Scientist: The site on this target, glutaredoxin 2 from Pseudomonadota, mixes exposed hydrophobic side chains with acidic and basic ones. How does a minibinder cover the greasy parts without burying charges that have no partner?

The target sequence is: MKLYLYDHCPFCVRVEMAAHYKQIPHEKVYLLNDDEATCLALIGSKQVPILQLDDGQCIAESLDIARLLDQMNDDVPALRPLDMANTVTAHFDTVAMHTRCLLYPRNIMIGLPEFATQSARDYFQHKKEKTIARTFAQAMQETAEHQAATQAMLASLPALPSPAQYNNTLGWDDIMIYPLLRNLTIVKGLQFPPTVIDYIESVADLTQTDTYFDHAV

The 66-residue starting binder is: DLNDNEDTPEAKQRRKKRAKAEDVEFAAAKKKGASISQISALLRRQLAERVRASNGKLRNRERDRF

In silico complex, binder last:
């Protein structure tokens, strides 16, 4: 099977988490962020993740893909049902513009494969500057303001039970929450509560996914 | 997210009812021993139904997001 993805995309991280946890063999294909043609050919839509099965069937939408992956190996426990994901994502939604201003400028700065060309970086920057209604340079100058809002949100989160508290089983809560927290690890100097750090590291270990802490800018 | 939503209680209830029906259908397919190929086809059909129910306003939720 082939997984077409971006490293920075939280939807792609959901699928990687499920595939690694369920021990599903696959090849990763990192697309350039400006590669419209490959996505259109596979599924008729510019989006990632895309899972291509060995028979050539292509599936889009990260949660549908993760549901399929969860069915492929019954020897690994099924993902635990949703419990607190909606509560946590609601906290993230209150600071969405602040987190976008932290993440989007940094996404093109750390040598990710989807941004290997200037064309791909320019494509993303032009799009995302419209979304945040400011330049990436302005967003970077505003880092202290956006960090403060994001840190206040992180401090307000309810407790995040780690997979270790569930015999190292992954849950649908983790699929929804971890990719959002992982993205924030790109921000140098962002203060995470120690319990949130412990959660990030526990999920990263169980899902064999990398954080951005060592590359933070 | 793509909000195709009218934000009316009726539209919200219709989406919730569809999601529940989709979960029931998925569980039934698994119980019958559906292959991975059959489950994949089911999920693709359910996505197409969601797009059609939105009158084409919501193609895919994850389109062009990142």
């Amino acid at each position: 099977m082939k997984l077409y993805l971006y490293d920075h995309c939280p939807f792609c991280v959901r699928v990687e988490m499920a595939a690694h946890y369920k021990q599903i063999p696959h090849e990763k294909v990192y697309l350039l962020n400006d590669d419209e043609a490959t996505c259109l050919a596979l599924i008729g839509s510019k989006q990632v993740p895309i899972l291509q099965l060995d028979d050539g069937q292509c599936i889009a939408e990260s949660l549908d893909i993760a549901r399929l992956l969860d069915q492929m190996n019954d020897d690994v426990p099924a993902l635990r049902p949703l419990d607190m994901a909606n509560t946590v994502t609601a906290h993230f939604d209150t600071v969405a513009m602040h987190t976008r201003c932290l993440l989007y400028p940094r996404n093109i700065m750390i040598g990710l494969p989807e941004f290997a060309t200037q064309s791909a970086r320019d494509y993303f920057q032009h799009k995302k500057e419209k979304t945040i209604a400011r330049t990436f340079a302005q967003a970077m100058q505003e880092t202290a303001e956006h960090q403060a809002a994001t840190q206040a949100m992180l401090a307000s989160l309810p407790a995040l039970p780690s997979p270790a508290q569930y015999n190292n089983t992954l849950g649908w809560d983790d699929i929804m929450i971890y990719p959002l927290l992982r993205n924030l690890t790109i921000v140098k100097g962002l203060q995470f509560p120690p319990t949130v750090i412990d959660y990030i590291e526990s999920v990263a270990d169980l899902t064999q996914t990398d954080t951005y802490f060592d590359h933070a800018v | 997210d793509l909000n195709d939503n009218e934000d009316t209680p009726e539209a919200k209830q219709r989406r919730k009812k569809r999601a529940k029906a989709e979960d029931v259908e998925f569980a039934a397919a698994k119980k019958k021993g559906a292959s991975i190929s059959q489950i994949s086809a089911l999920l693709r059909r359910q996505l197409a139904e969601r797009v059609r129910a939105s009158n084409g306003k919501l193609r895919n939720r994850e389109r062009d997001r990142f």

Colleague: We can compare variants, each against the best design so far, called the reference. All mutations are in the binder. Structures and outcomes alike come from structure prediction, with no binding measured.

Scientist: Does I36F strengthen or weaken the complex?

Colleague: It is predicted to weaken it, so the start remains the reference. Binder I36, in helix 2, nestles against target L68, Q71 and M72. With phenylalanine, the binder cannot be placed reliably, suggesting that the ring fits this patch poorly.

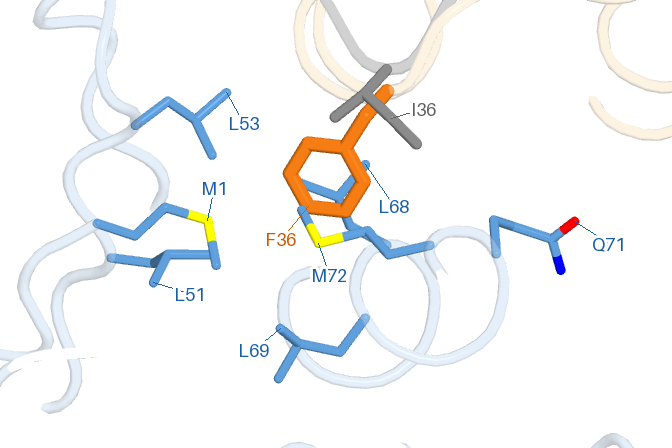
I36F on the earlier pose near target L68, Q71 and M72, with the old side chain gray, the new one orange and target residues blue. Dashes in these pictures mark polar contacts in a single prediction; a bond that most other predictions lack is treated as absent in the text.

Scientist: Does D1V make the association less stable?

Colleague: No, the modelled association becomes more stable, and this becomes the reference. Neither residue at the binder's N-terminus makes a steady target contact, and binder N60 stops resting against target Q47. The contacts do not explain the gain.

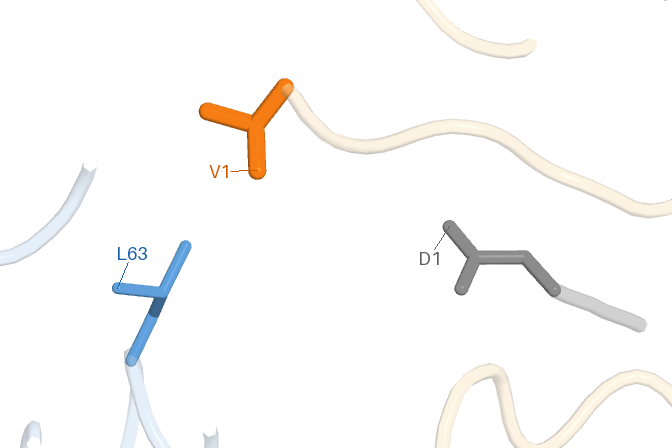
D1V near target L63, with the old binder laid onto the new pose.

Scientist: What would you expect from I36E/F66I?

Colleague: Weaker binding, likely, so neither is kept. The binder sits differently: its residue 36 leaves target L68 and M72 for T135 and A137, while its terminal residue 66 trades target H8 and P10 for Y6 and V48. A carboxylate plausibly suits the original hydrophobic patch badly, but either mutation could be responsible.

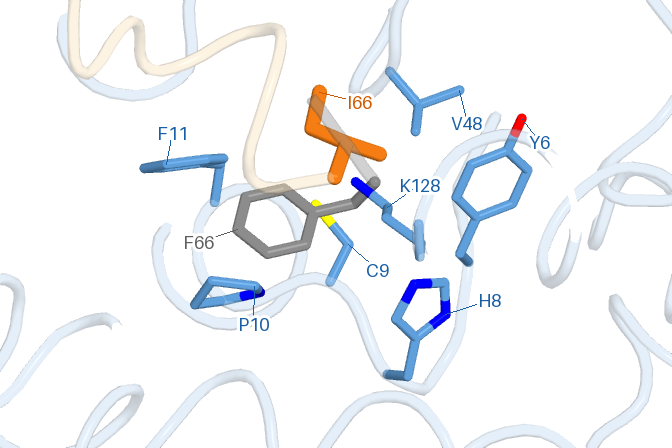
F66I among target Y6, H8, C9, P10, F11 and V48.

Scientist: Is the effect of R63H on affinity positive, negative or null?

Colleague: About null in the prediction, so the reference stays. The binder's loop arginine only grazes target S45, K46 and Q47. Histidine hydrogen-bonds to that serine and leans on the lysine, without evident benefit.

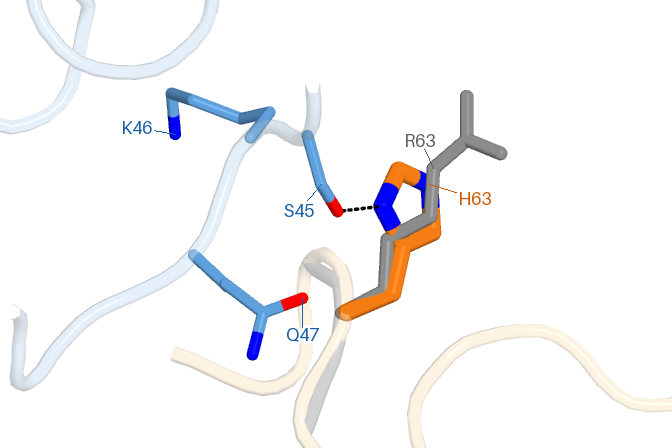
R63H beside target S45, K46 and Q47.

Scientist: Does A41M/F66A cost us any binding?

Colleague: Yes, the predicted loss is large, and both are dropped. No dependable pose emerges. Alanine removes the ring covering target H8, C9, P10 and F11, while methionine adds bulk to helix 2 near target Q57. Lost packing and new crowding are both possible causes.

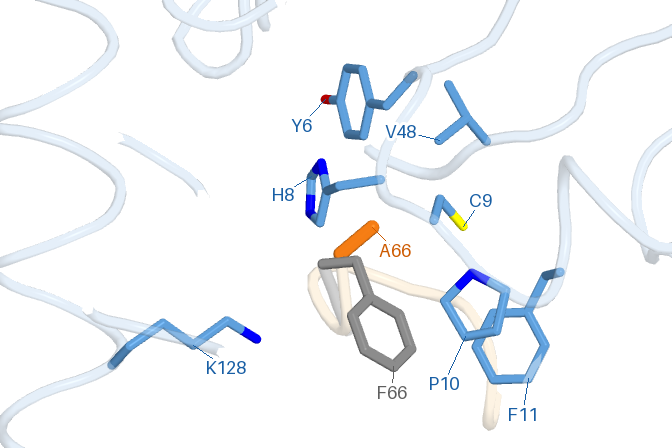
F66A beside target H8, C9, P10 and F11.

Scientist: In short, what is the expected effect of D23A/D64E?

Colleague: Greatly diminished binding is expected, so the reference stands. Binder D23, in helix 1, forms a salt bridge with target R67, and binder D64, in the tail, pairs with target K46 and K127. One charge is removed and the other moved outward, and the binder's placement becomes uncertain.

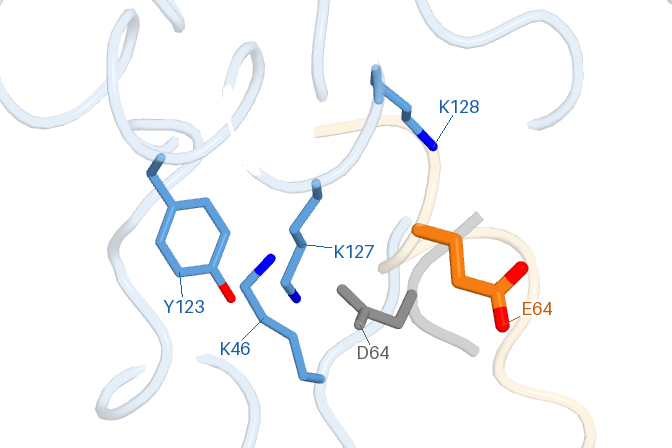
D64E on the earlier pose near target K46, K127 and K128.

Scientist: Does L2A/K30M/A41S/D64L strengthen or weaken the complex?

Colleague: It weakens the modelled complex greatly and is set aside. Binder L2 and A41 have little or no target contact, but K30M removes the amine that hydrogen-bonds to target Q71, and D64L removes the charge facing target K46 and K127. Those losses may matter, though there is no trustworthy pose to inspect.

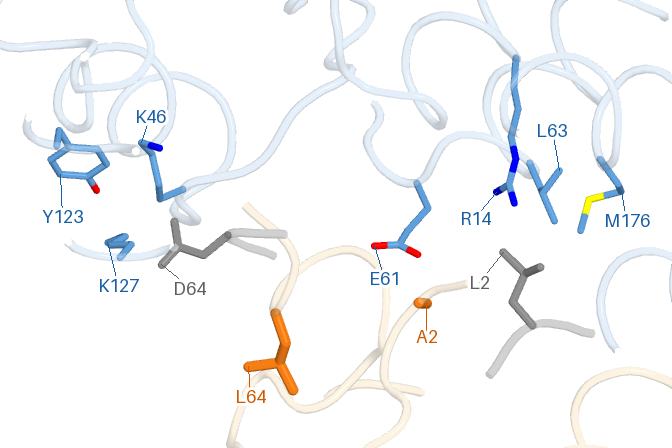
D64L and L2A on the earlier pose, with target R14, K46, L63 and K127.

Scientist: Does L2I/K30M/E62R/F66Y make the association less stable?

Colleague: Yes, far less stable in the prediction, and nothing carries forward. Binder E62 forms a salt bridge with target R14 and hydrogen-bonds to target S62, so arginine would bring two positive charges together. That could explain why no clear pose forms, but the binder's contacts with target Q71 and the F11 patch may also suffer.

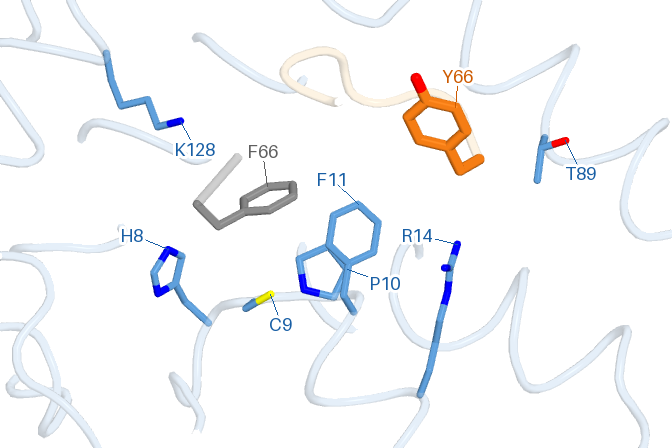
F66Y on the earlier pose beside target H8, C9, P10 and F11.

Scientist: What would you expect from R44Q/R65W?

Colleague: Stronger binding, probably, and this becomes the reference. In a shifted pose, binder Q44 in helix 2 keeps a hydrogen bond to target Q57, gives up one to the target's C58 backbone and lies against target I59. Binder residue 65 moves from target F11 and K128 to P10 and Y104, rings that could suit an indole. Either mutation may supply the gain.

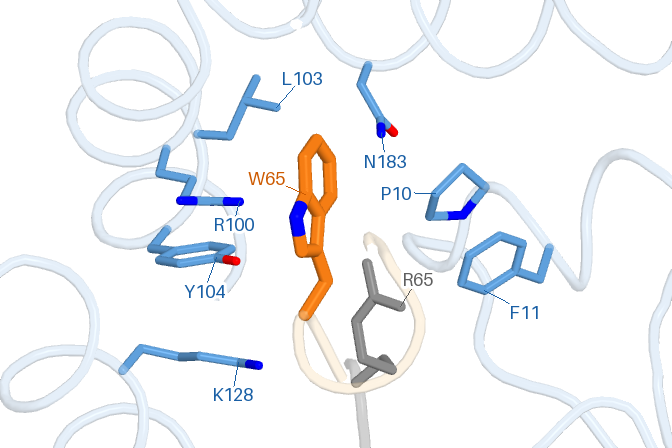
R65W among target P10, F11, Y104 and K128.

Scientist: Is the effect of A41Q/L58R positive, negative or null?

Colleague: Essentially null for computed affinity, so neither is kept. Binder residue 41 still only skims target Q57. In the binder's loop, R58 turns packing against target E61 into a salt bridge and hydrogen-bonds to target Q47. The cost of shedding water may offset these polar contacts.

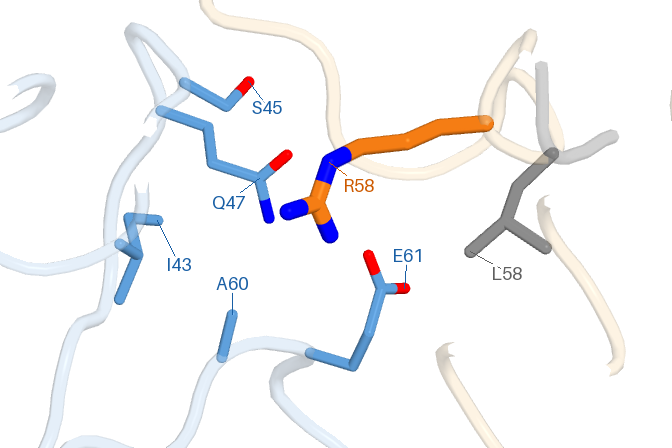
L58R near target Q47 and E61.

Scientist: Does D23E/I39F cost us anything?

Colleague: Yes, a great deal of predicted binding, so the reference holds. The longer binder E23 loses the salt bridge to target R67. Binder F39 reaches target Q71 as well as L68, but the pose shifts and binder S37 loses hydrogen bonds to target D55 and Q57. New polar contacts elsewhere apparently fail to compensate.

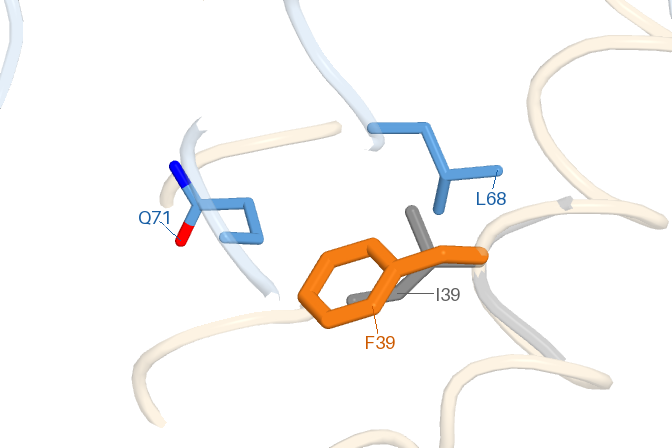
I39F beside target L68 and Q71.

Scientist: Briefly, what should D23A/W65R do to binding?

Colleague: It is expected to diminish it sharply, and is discarded. The acid facing target R67 and the indole on target P10 and Y104 both go, leaving no reliable pose. Since earlier references tolerate binder R65, suspicion falls on D23A, although this trial does not isolate it.

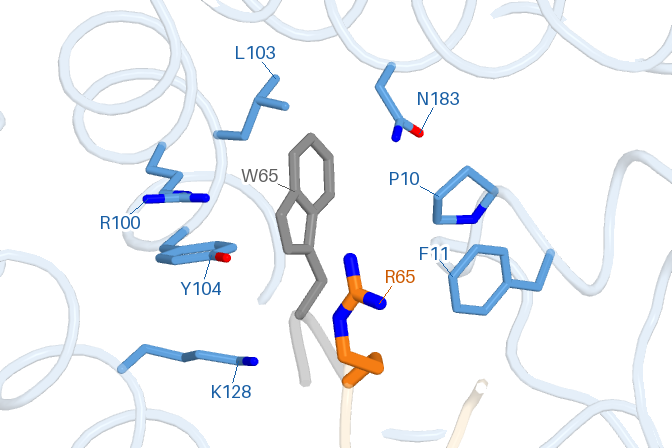
W65R among target P10, F11, Y104 and K128.

Scientist: Does S37H strengthen or weaken the complex?

Colleague: It weakens the predicted complex severely, so serine stays. Binder S37, in helix 2, hydrogen-bonds to target D55 and Q57. Histidine keeps a bond to the aspartate but loses those to the glutamine, suggesting that a small hydroxyl fits where an imidazole cannot serve both partners.

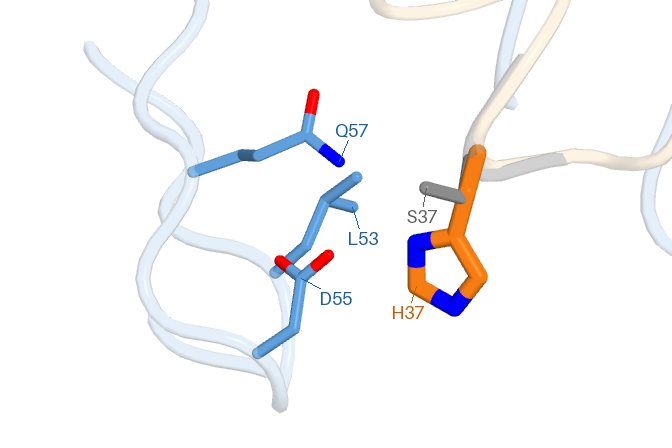
S37H beside target L53, D55 and Q57.

Scientist: Does S37L/Q44I/L58W/W65Q make the association less stable?

Colleague: Yes, as modelled, so the reference is unchanged. Binder L37 loses the serine's hydrogen bonds, and in the shifted pose binder I36 and I39 leave target L68. Binder I44 rests on target Q57 and I59, binder W58 meets target D64, and binder Q65 moves to target F11 and K128. These contacts may not repay the disruption along helix 2.

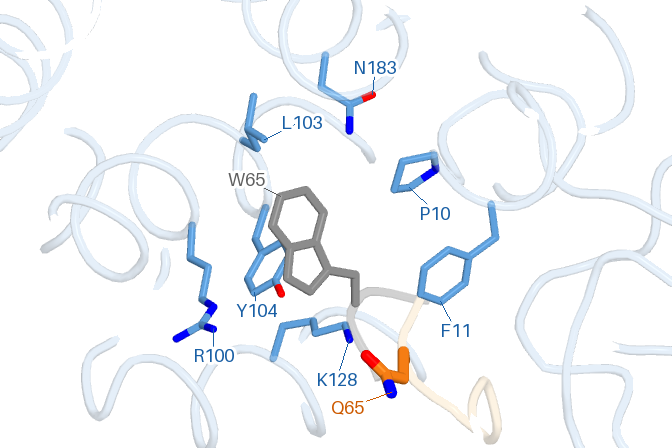
W65Q among target P10, F11, Y104 and K128.

Scientist: What would you expect from I39L/S40A/R63H/W65S?

Colleague: Expect stronger binding, probably, and all four enter the reference. As the pose shifts, binder residue 39 moves from target L68 to Q71, and binder residue 40 exchanges target Q57 and L68 for I59, a reasonable neighbour for a methyl group. Binder H63 stays peripheral, while binder S65 leaves target P10 and Y104 for F11 and a backbone hydrogen bond to K128. Binder L43 and E62 also regain contacts, so the gain may reflect better overall seating.

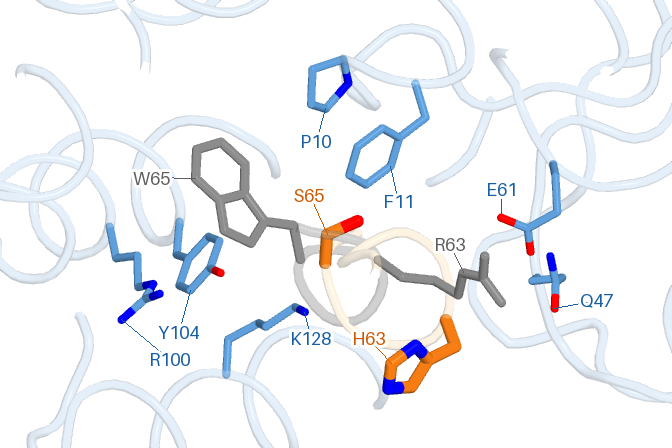
W65S and R63H with target P10, F11, Q47, Y104 and K128.

Scientist: Is the effect of L39F/L43M/D64H/F66D positive, negative or null?

Colleague: Strongly negative for predicted affinity, so none is kept. Binder F39 hardly reaches target Q71, binder M43 adds contact with target R67, and binder residue 64 is marginal before and after. Binder D66 abandons the patch around target F11 for salt bridges with target K46 and K127. Helix 2 also loses hydrogen bonds to target Q57, so the damage could arise in either region.

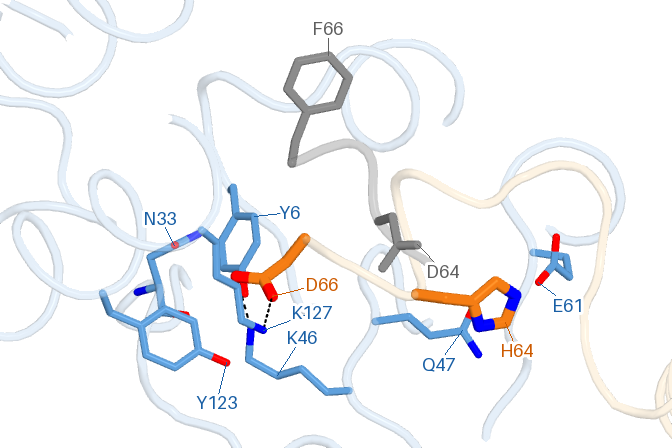
F66D and D64H with target Y6, K46, Q47, E61 and K127.

Scientist: Does F66L cost us any binding?

Colleague: No, predicted binding holds about level, and the reference keeps phenylalanine. Its ring covers target H8, C9, P10, F11 and Y104, whereas leucine settles against target Y6, K46, Q47 and V48. The binder's terminus seems able to sit in more than one place.

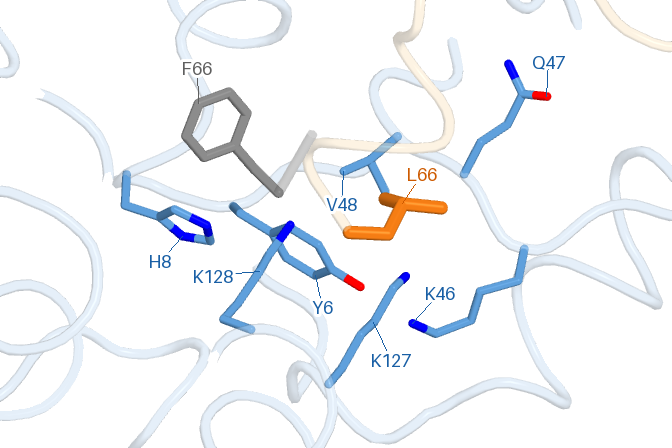
F66L among target Y6, H8, K46, Q47 and V48.

Scientist: What is the short answer for R61E/F66S?

Colleague: Little effect is expected, and the reference stays. Binder residue 61 loses its salt bridge to target D93 but still rests on target F11, while binder S66 makes only glancing contacts. In this background, neither that bridge nor the ring appears essential.

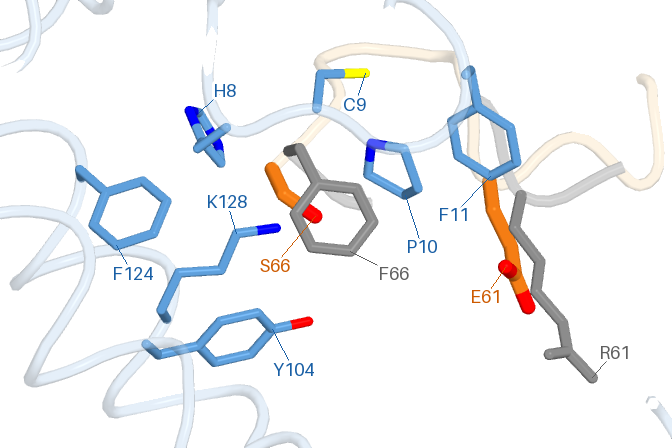
F66S and R61E with target H8, C9, P10, F11 and Y104.

Scientist: Which design ranks best overall?

Colleague: The one carrying D1V/I39L/S40A/R44Q/R63H/R65S, which is predicted to bind far better than the start, with a confidently modelled interface.

Its sequence is: VLNDNEDTPEAKQRRKKRAKAEDVEFAAAKKKGASISQLAALLQRQLAERVRASNGKLRNREHDSF

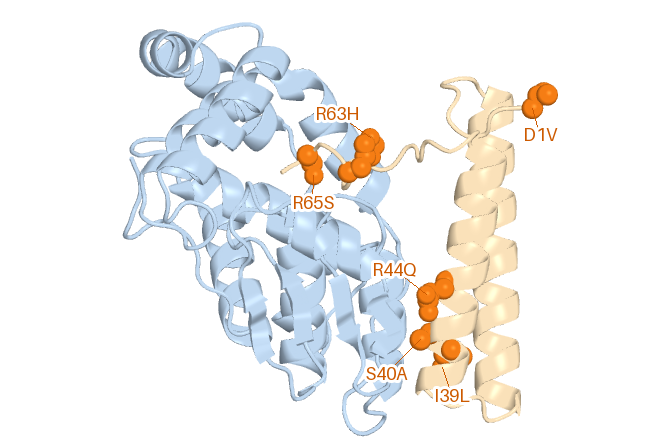
The whole final complex, with the target pale blue, the binder pale orange and side chains that differ from the start as orange spheres.

Scientist: So what does this target want from a binder?

Colleague: The predictions favor an aliphatic face on helix 2, with binder I36, L39, A40 and L43 covering target I59, L68, Q71 and M72. Beside it, they favor neutral hydrogen-bonding side chains, binder S37 and Q44, around target Q57. Complementary charges surround this core: binder D23 with target R67, binder R50 with target D64, and binder E62 with target R14. Support for binder D23 and E62 comes from combined mutations, and binder R50 is never varied.

The binder's tail lies over target F11 and is more forgiving in places. Tryptophan and serine at 65 each appear in an improved design, and position 66 tolerates leucine, or serine alongside R61E, though other replacements there occur in losing combinations.

The clearest things to avoid are phenylalanine at binder position 36 and histidine at 37, each of which lowers predicted binding alone. Less directly, the predictions disfavor a charge at 36, phenylalanine at 39, and changes to the binder's acids at 23, 62 and 64. Overall, they favor modestly sized side chains that keep helix 2 seated and its polar partners paired.